# Nanobody design against a 2OG-Fe(II) oxygenase superfamily protein

The target, a 2OG-Fe(II) oxygenase superfamily protein: MVIESFAESILKIKDKLNSKELALLRGSLSMAIQEICPNGVLPKNNEELSLFKDYAYLISRIQNHNKISETGVNYFGRPSFMTDKLLNQLINEAKNEVRPRAIKQIGHYLRLGGTIADRIALSNELNELVTTYTTQSTPTGIASYLFYEKVGDGLAAHVDTTSFSINVNINLWHEAVGNKNSFLYAFDINGEKMRKYYFKPGEIMITYGDSIVHGRSQLSVNESIGILTIGFTPRG

The starting nanobody (both chains are numbered sequentially): QVQLQESGGGLVQAGGSLRLSCAVSGIIFRLFFMYWYRQAPGKQRELVAIISDESYTWYADSAKGRFTISRDNTKNTVYLQMDNLKPEDTAVYYCNAALHGANYWGQGTQVTVSS

Folding the sequences together gives this model.
């Protein structure tokens, strides 16, 4: 199947699909892009890169959000409420309470929750930040810690499910002996450019996670990354 | 450890019914889209049905009106009810879960429909 022919077919029928059907379609396209370069491997040649861009473009065209940034990233920075005290509390919760019970996934460890993470997920400060840079939104109450720890850990290019229609990605640490190799990437709204992001501790990225293709490139030896992800949905 | 375990396959006569189950552990099940695929001998794996994290469903044309996908988030289980089975439905049926760049597959369960 040639992706160009498939993309034309999808674009012809997209106006006949409701938002729920479009979400299912984005999920299926996300599955397809994940199979091109699994587990955080990046495109190695022009054919694979072209496929990535075509999928990113198609996915961005079948979304119905009204305030996606041109770069695909609506916010990237460290807001004032992310004090060193709060960051240290989150790091301590992640390492001492959450990680011992986290469950191995493909390319990382993951576990929901933690008292501090859950409080931040429902906080007015985070909701105000999300609203400012996206739209009026409802927190889902979901907070997930992810731990990248082994050589080759990463996350394939994808979009999120509807529980992360708006994705808040908080970096807790990025430790390395030598070069920091792994980066988060996100495609521009038109799928034209894949942008690389290296987080400092406490920096937050906000994206429409169900519409902007993103992933994490593979870790090198002696590299370690901890993050907290929090979901919001647009209020209808 | 993430595990998807299908069950409920077997031999059935044409016109009969089967209910496939896929028990899932090691993920936050309610957040995943769940998929059923099938693969007949010598053919490519094909998508049969989707159920979203919000329980919206989609069916391939070959399955519409005969198959029903459902989920029970309290049991971390997705189901495929297959009615009015035809010999053409003979295949290995695979359960699949997708979330955030991760992709998990079961081992599959054989469905054989005799004429």
């Amino acid at each position: 199947m040639v992706i160009e022919s498939f993309a034309e077919s999808i674009l012809k029928i997209k106006d006949k699909l409701n938002s729920k059907e479009l979400a299912l379609l984005r999920g299926s396209l996300s599955m397809a892009i994940q199979e091109i370069c699994p587990n955080g491997v990046l495109p190695k040649n022009n054919e694979e890169l072209s496929l990535f861009k075509d999928y990113a473009y198609l996915i961005s065209r079948i979304q119905n959000h009204n305030k996606i940034s041109e770069t695909g990233v609506n916010y990237f920075g460290r807001p004032s409420f992310m004090t060193d005290k709060l960051l240290n509390q989150l790091i301590n919760e992640a390492k001492n309470e959450v990680r011992p019970r986290a469950i191995k996934q493909i390319g990382h460890y993951l576990r929901l929750g933690g008292t501090i993470a859950d409080r931040i997920a429902l906080s007015n400060e985070l909701n105000e930040l999300v609203t400012t840079y996206t739209t009026q939104s409802t927190p889902t109450g979901i907070a997930s810690y992810l731990f990248y720890e082994k050589v080759g850990d990463g996350l394939a290019a994808h979009v999120d499910t509807t529980s992360f229609s708006i994705n808040v990605n908080i970096n807790l640490w990025h430790e390395a002996v030598g070069n920091k190799n792994s980066f988060l990437y996100a495609f521009d709204i038109n799928g034209e450019k894949m942008r690389k992001y290296y987080f400092k501790p406490g920096e937050i990225m906000i994206t429409y996670g169900d519409s902007i293709v993103h992933g994490r490139s593979q870790l090198s030896v002696n590299e370690s990354i901890g993050i907290l992800t929090i979901g919001f949905t647009p209020r209808g | 450890q993430v595990q998807l375990q299908e069950s409920g396959g077997g031999l059935v006569q044409a016109g009969g019914s089967l209910r496939l189950s896929c028990a899932v552990s090691g993920i936050i099940f309610r957040l995943f889209f769940m998929y059923w695929y099938r693969q007949a001998p010598g053919k490519q794996r094909e998508l049969v049905a989707i159920i979203s994290d919000e329980s919206y469903t989609w069916y391939a044309d070959s399955a519409k009106g005969r198959f029903t996908i459902s989920r029970d988030n309290t049991k971390n289980t997705v189901y495929l009810q297959m009615d009015n089975l035809k010999p053409e439905d003979t295949a290995v049926y695979y359960c699949n879960a997708a979330l955030h760049g991760a992709n998990y597959w079961g081992q599959g369960t054989q469905v054989t429909v005799s004429s």

All structures and binding effects here are predicted by computer, not measured.

## CDR3 and its neighbors

The first step is N103D, and its predicted binding is far weaker than that of the starting design. The binder's N103 only grazes the target's M31, E35 and I106, yet the variant cannot be placed reliably. A new negative charge near the acidic E35 may be the trouble.

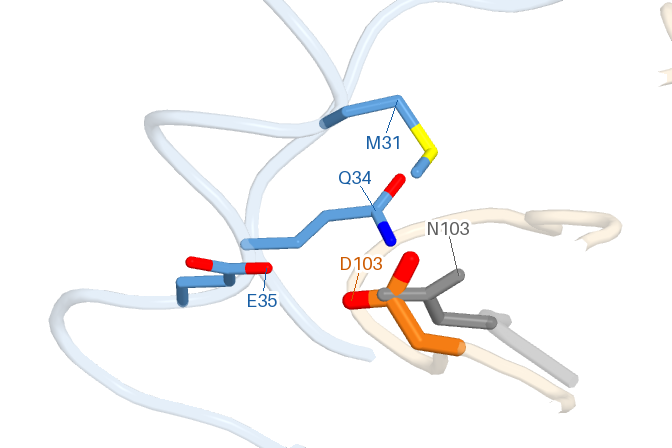
N103D laid onto the earlier pose near target M31, Q34 and E35, with the old side chain gray, the new one orange and target residues blue. These views use one predicted model apiece and draw its polar contacts as dashes; some don't hold up in repeat predictions, and the text doesn't count them.

The L99F form of the binder is predicted to grip the target more tightly. Leucine hardly reaches target T161, whereas the larger ring rests against both T161 and F164, probably filling spare room. The binder's H100 also gains hydrogen bonds to T161, though its G101 loses one to target Q34. L99F joins the running best.

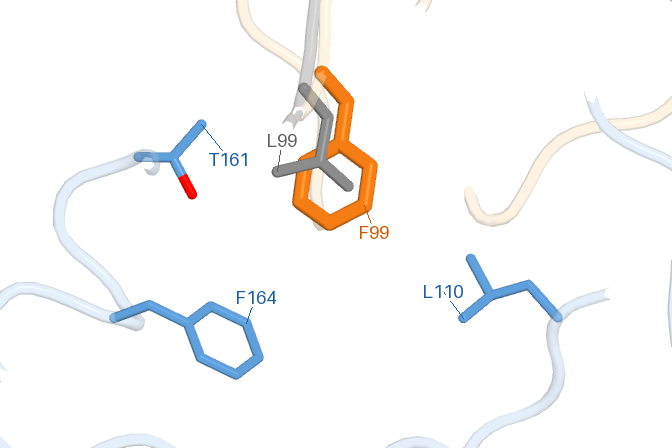
L99F beside target L110, T161 and F164.

The computed outcome for D53E+Y56W+H100N, compared with the running best, is a wash. In CDR2, glutamate still hydrogen-bonds to the target's T161–S163 loop, and tryptophan keeps target K20 while trading A23 and L24 for T162. In CDR3, asparagine retains a hydrogen bond to the T161 backbone but loses histidine's contact with target F164. The running best stands.

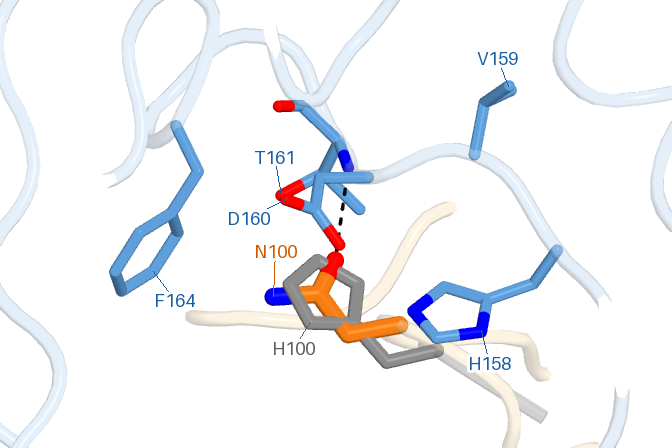
H100N beside target H158, D160, T161 and F164.

## CDR1 and CDR2 along the helix and loop

As a variant of the running best, Y35E+S52N is predicted to be a far weaker binder. The binder's Y35 lies against M31 on a target helix, while its S52 only brushes target L24. The variant has no trustworthy pose. Putting a charge against methionine could be costly, but the two changes are not tested separately.

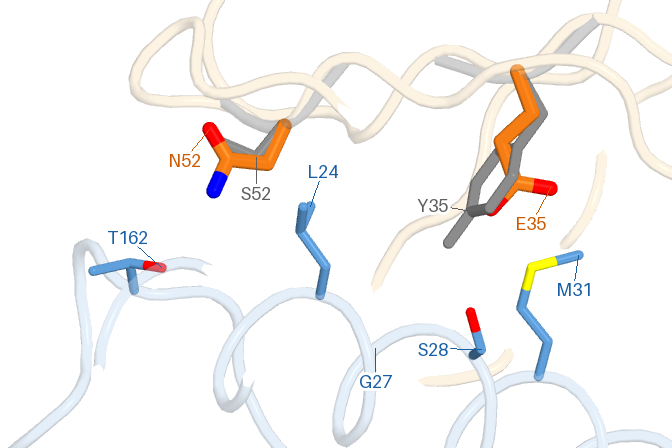
Y35E+S52N laid onto the earlier pose near target L24, S28, M31 and T162.

Relative to the running best, Y56W+H100N probably binds about the same. Tryptophan again exchanges target L24 for T162, and asparagine hydrogen-bonds to target D160 and the T161 backbone. Neither change is kept. Since this repeats the third step without D53E, either acid seems to serve at binder position 53 in this setting.

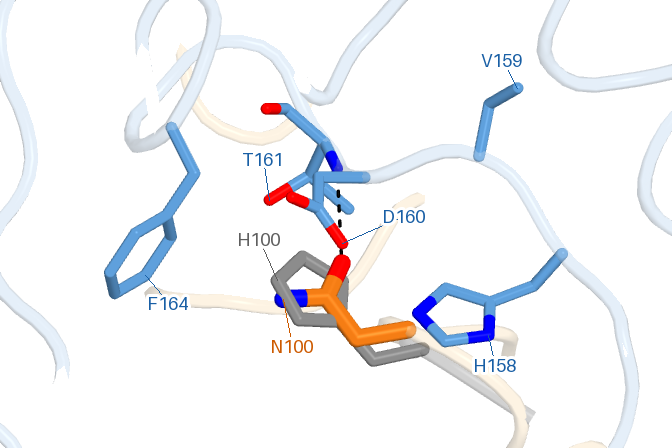
H100N beside target H158, D160, T161 and F164.

Our model suggests that E54L+A98G enhances recognition of the target. Leucine gives up glutamate's hydrogen bond to target S163, but lies against T162 and S163 and bonds to T162 through its backbone. Glycine loses most of alanine's contact with target M31. Elsewhere, the binder's I28 and R30 pick up target I103 and L112, respectively. Both changes carry forward, and neither can claim the gain alone.

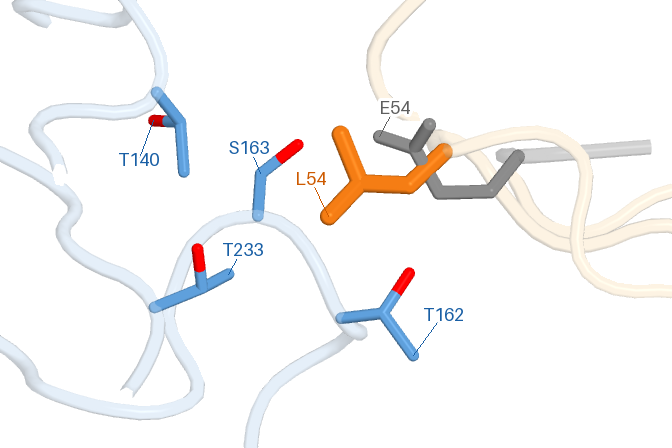
E54L beside target T140, T162, S163 and T233.

Next comes I50F+S52F+F99Y, whose predicted binding is far weaker than that of the running best. The binder's I50 sits just within reach of target L24 and S28, its S52 now hydrogen-bonds to T162, and its F99 nestles against L110 and T161. No dependable pose emerges for the variant. Two new rings and an added hydroxyl may overcrowd the site, and phenylalanine cannot make serine's side-chain hydrogen bond.

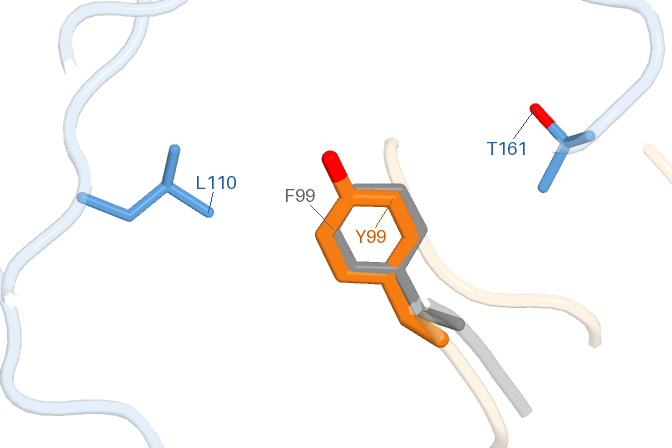
F99Y beside target L110 and T161.

The D53T+G98F form is predicted to grip the target far less tightly. The binder's D53 hydrogen-bonds along target T161, T162 and S163, while its G98 makes only glancing contact with M31 and T161. With no reliable pose, the cause is uncertain: threonine may not reproduce the carboxylate's network, or the rigid ring at 98 may not fit.

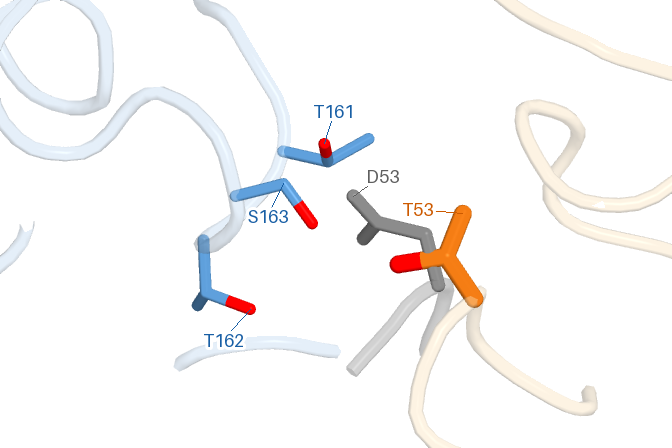
D53T beside target T161, T162 and S163.

The modelled outcome for I28L+L54P, against the running best, is a heavy loss. The binder's I28 sits on the target strand patch of I103, L110, R111 and L112, and its L54 makes that backbone hydrogen bond to T162. The variant's placement is uncertain. Proline lacks a backbone NH and could distort CDR2, though leucine's different branching at 28 may also matter.

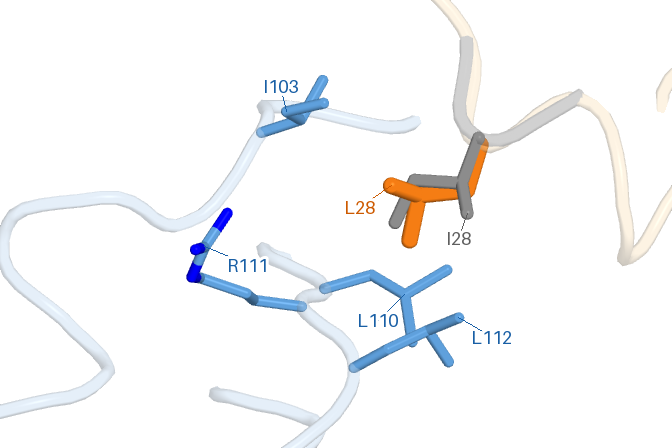
I28L laid onto the earlier pose near target I103, L110, R111 and L112.

As a variant of the running best, Y56L is a weaker binder in the model. Tyrosine spans target K20, A23, L24 and T162, while leucine reaches only K20 and L24. The binder's S52 also loses its hold on T162, and its Y35 loses a hydrogen bond to target S28. Given that tryptophan was tolerated earlier, a broad aromatic side chain seems to suit this spot.

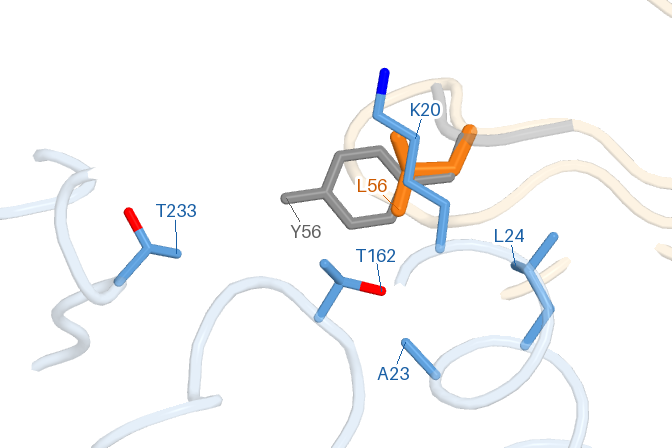
Y56L beside target K20, A23, L24 and T162.

## CDR1 and the target's strands

Relative to the running best, I28R probably binds far worse. Arginine still touches target I103 and L110, but loses L112 and brings its positive charge close to target R111. Repulsion, together with a poorer fit to a largely greasy patch, is the likely explanation.

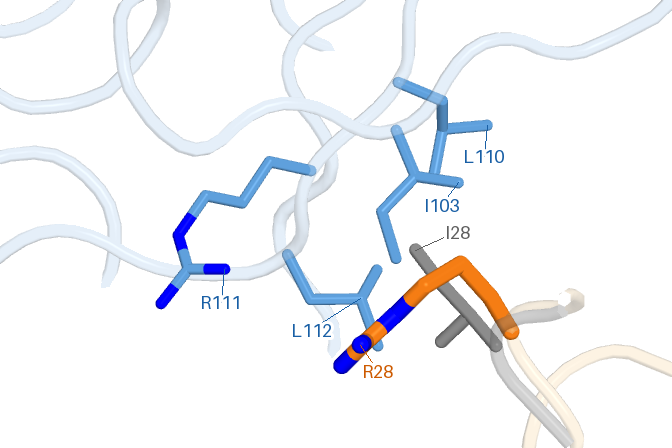
I28R beside target I103, L110, R111 and L112.

Our model suggests that L31T severely hinders recognition of the target. Leucine bridges target L112 and I142, but the shorter, more polar threonine reaches only L112. The binder's H100 also slips away from target F164. The site appears to reward leucine's hydrophobic reach.

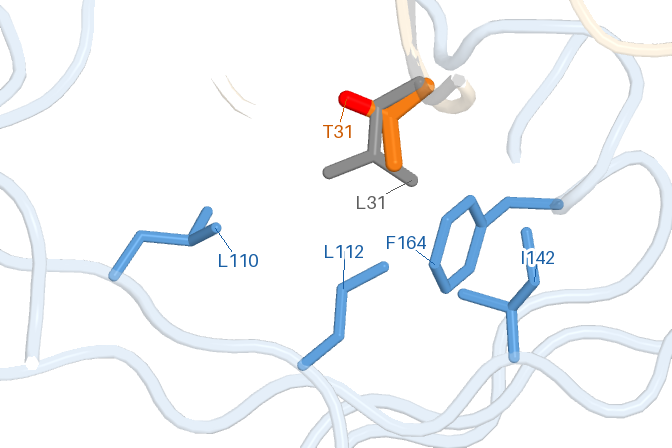
L31T beside target L110, L112, I142 and F164.

For L31H+F33I+G101Q, predicted binding is weaker than that of the running best. Histidine leaves target L112 and I142 for L110, F164 and a hydrogen bond to S144. Isoleucine keeps only T161 from phenylalanine's spread across target L24, G27, T161 and T162. Glutamine in CDR3 preserves the backbone bond to target Q34, touches A156 and hydrogen-bonds to the N39 backbone. The new polar contacts apparently fail to repay the lost packing.

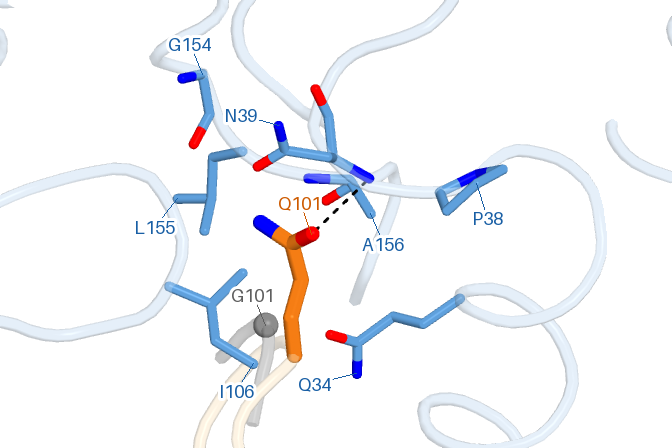
G101Q beside target Q34, N39 and A156.

## Across the helix face and back to the loop

The I28V+W58L+G98L form is predicted to grip the target more tightly. Valine keeps target L110 and L112 while letting go of I103 and R111. At 58, tryptophan scarcely meets target L24, whereas leucine settles against E21 and L25. At 98, leucine fills in against target S28, S30 and M31, which glycine left largely untouched. Fuller coverage of the helix plausibly helps, although no single change is isolated. All three enter the running best.

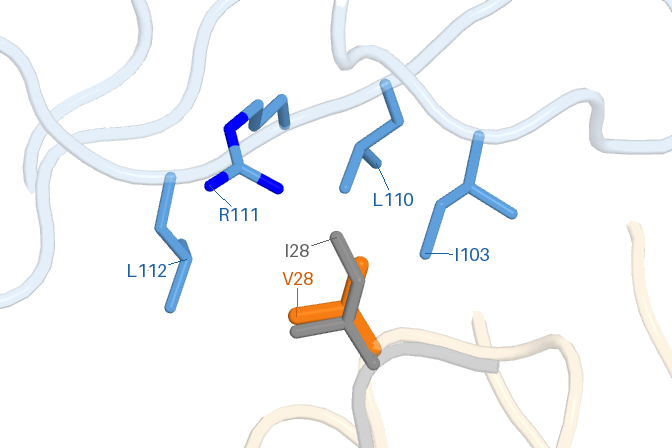
I28V beside target I103, L110, R111 and L112.

The computed outcome for L54V, with the running best as the comparison, is a loss. Leucine covers target T162 and S163, but the shorter valine touches only T162. The binder's F33 and S52 lose interactions with T162 as well, suggesting that leucine helps seat this whole region. L54 stays.

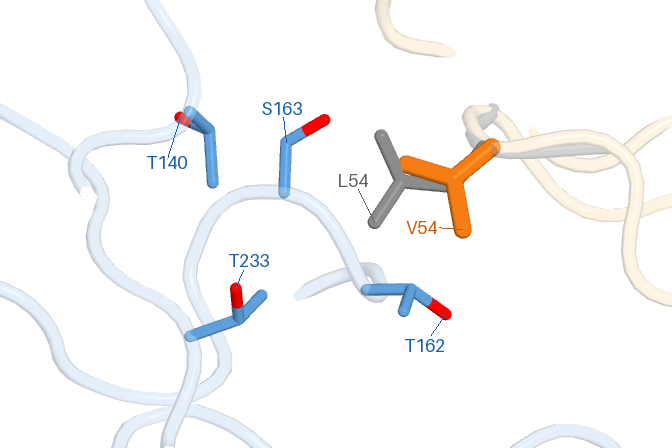
L54V beside target T140, T162, S163 and T233.

## What this target wants

The best design overall carries I28V+E54L+W58L+G98L+L99F, with position 98 having passed from alanine through glycine to leucine. It is predicted to bind far better than the start, with a confidently modelled interface.

Its sequence: QVQLQESGGGLVQAGGSLRLSCAVSGIVFRLFFMYWYRQAPGKQRELVAIISDLSYTLYADSAKGRFTISRDNTKNTVYLQMDNLKPEDTAVYYCNALFHGANYWGQGTQVTVSS

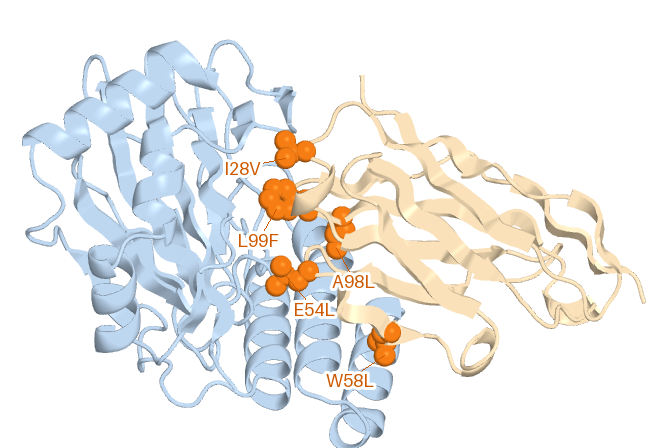
The final complex, with the target pale blue, the binder pale orange and the side chains that differ from the start as orange spheres.

On the target's strands, the predictions favor hydrophobic side chains: valine or isoleucine at binder position 28 against L110 and L112, leucine at 31 reaching I142, and phenylalanine at 99 between L110 and T161.

Along the target's helix, they favor aromatic rings at binder positions 33, 35 and 56, covering the stretch from K20 to M31. Leucines at 58 and 98 extend that coverage, though their support comes from a combined change.

At the target's H158–F164 loop, they favor hydrogen bonding backed by close packing: a small serine at binder position 52, an acid at 53, leucine at 54, and histidine or asparagine at 100. The backbone of binder G101 adds a hydrogen bond to target Q34.

The predictions argue against a positive charge at binder position 28 near target R111, a negative charge at 103 near target E35, and shrinking the binder's L31, L54 or Y56. Glutamate at 35, larger residues at 50 and 52, threonine at 53, proline at 54 and phenylalanine at 98 are also suspect, but each appears only alongside other changes.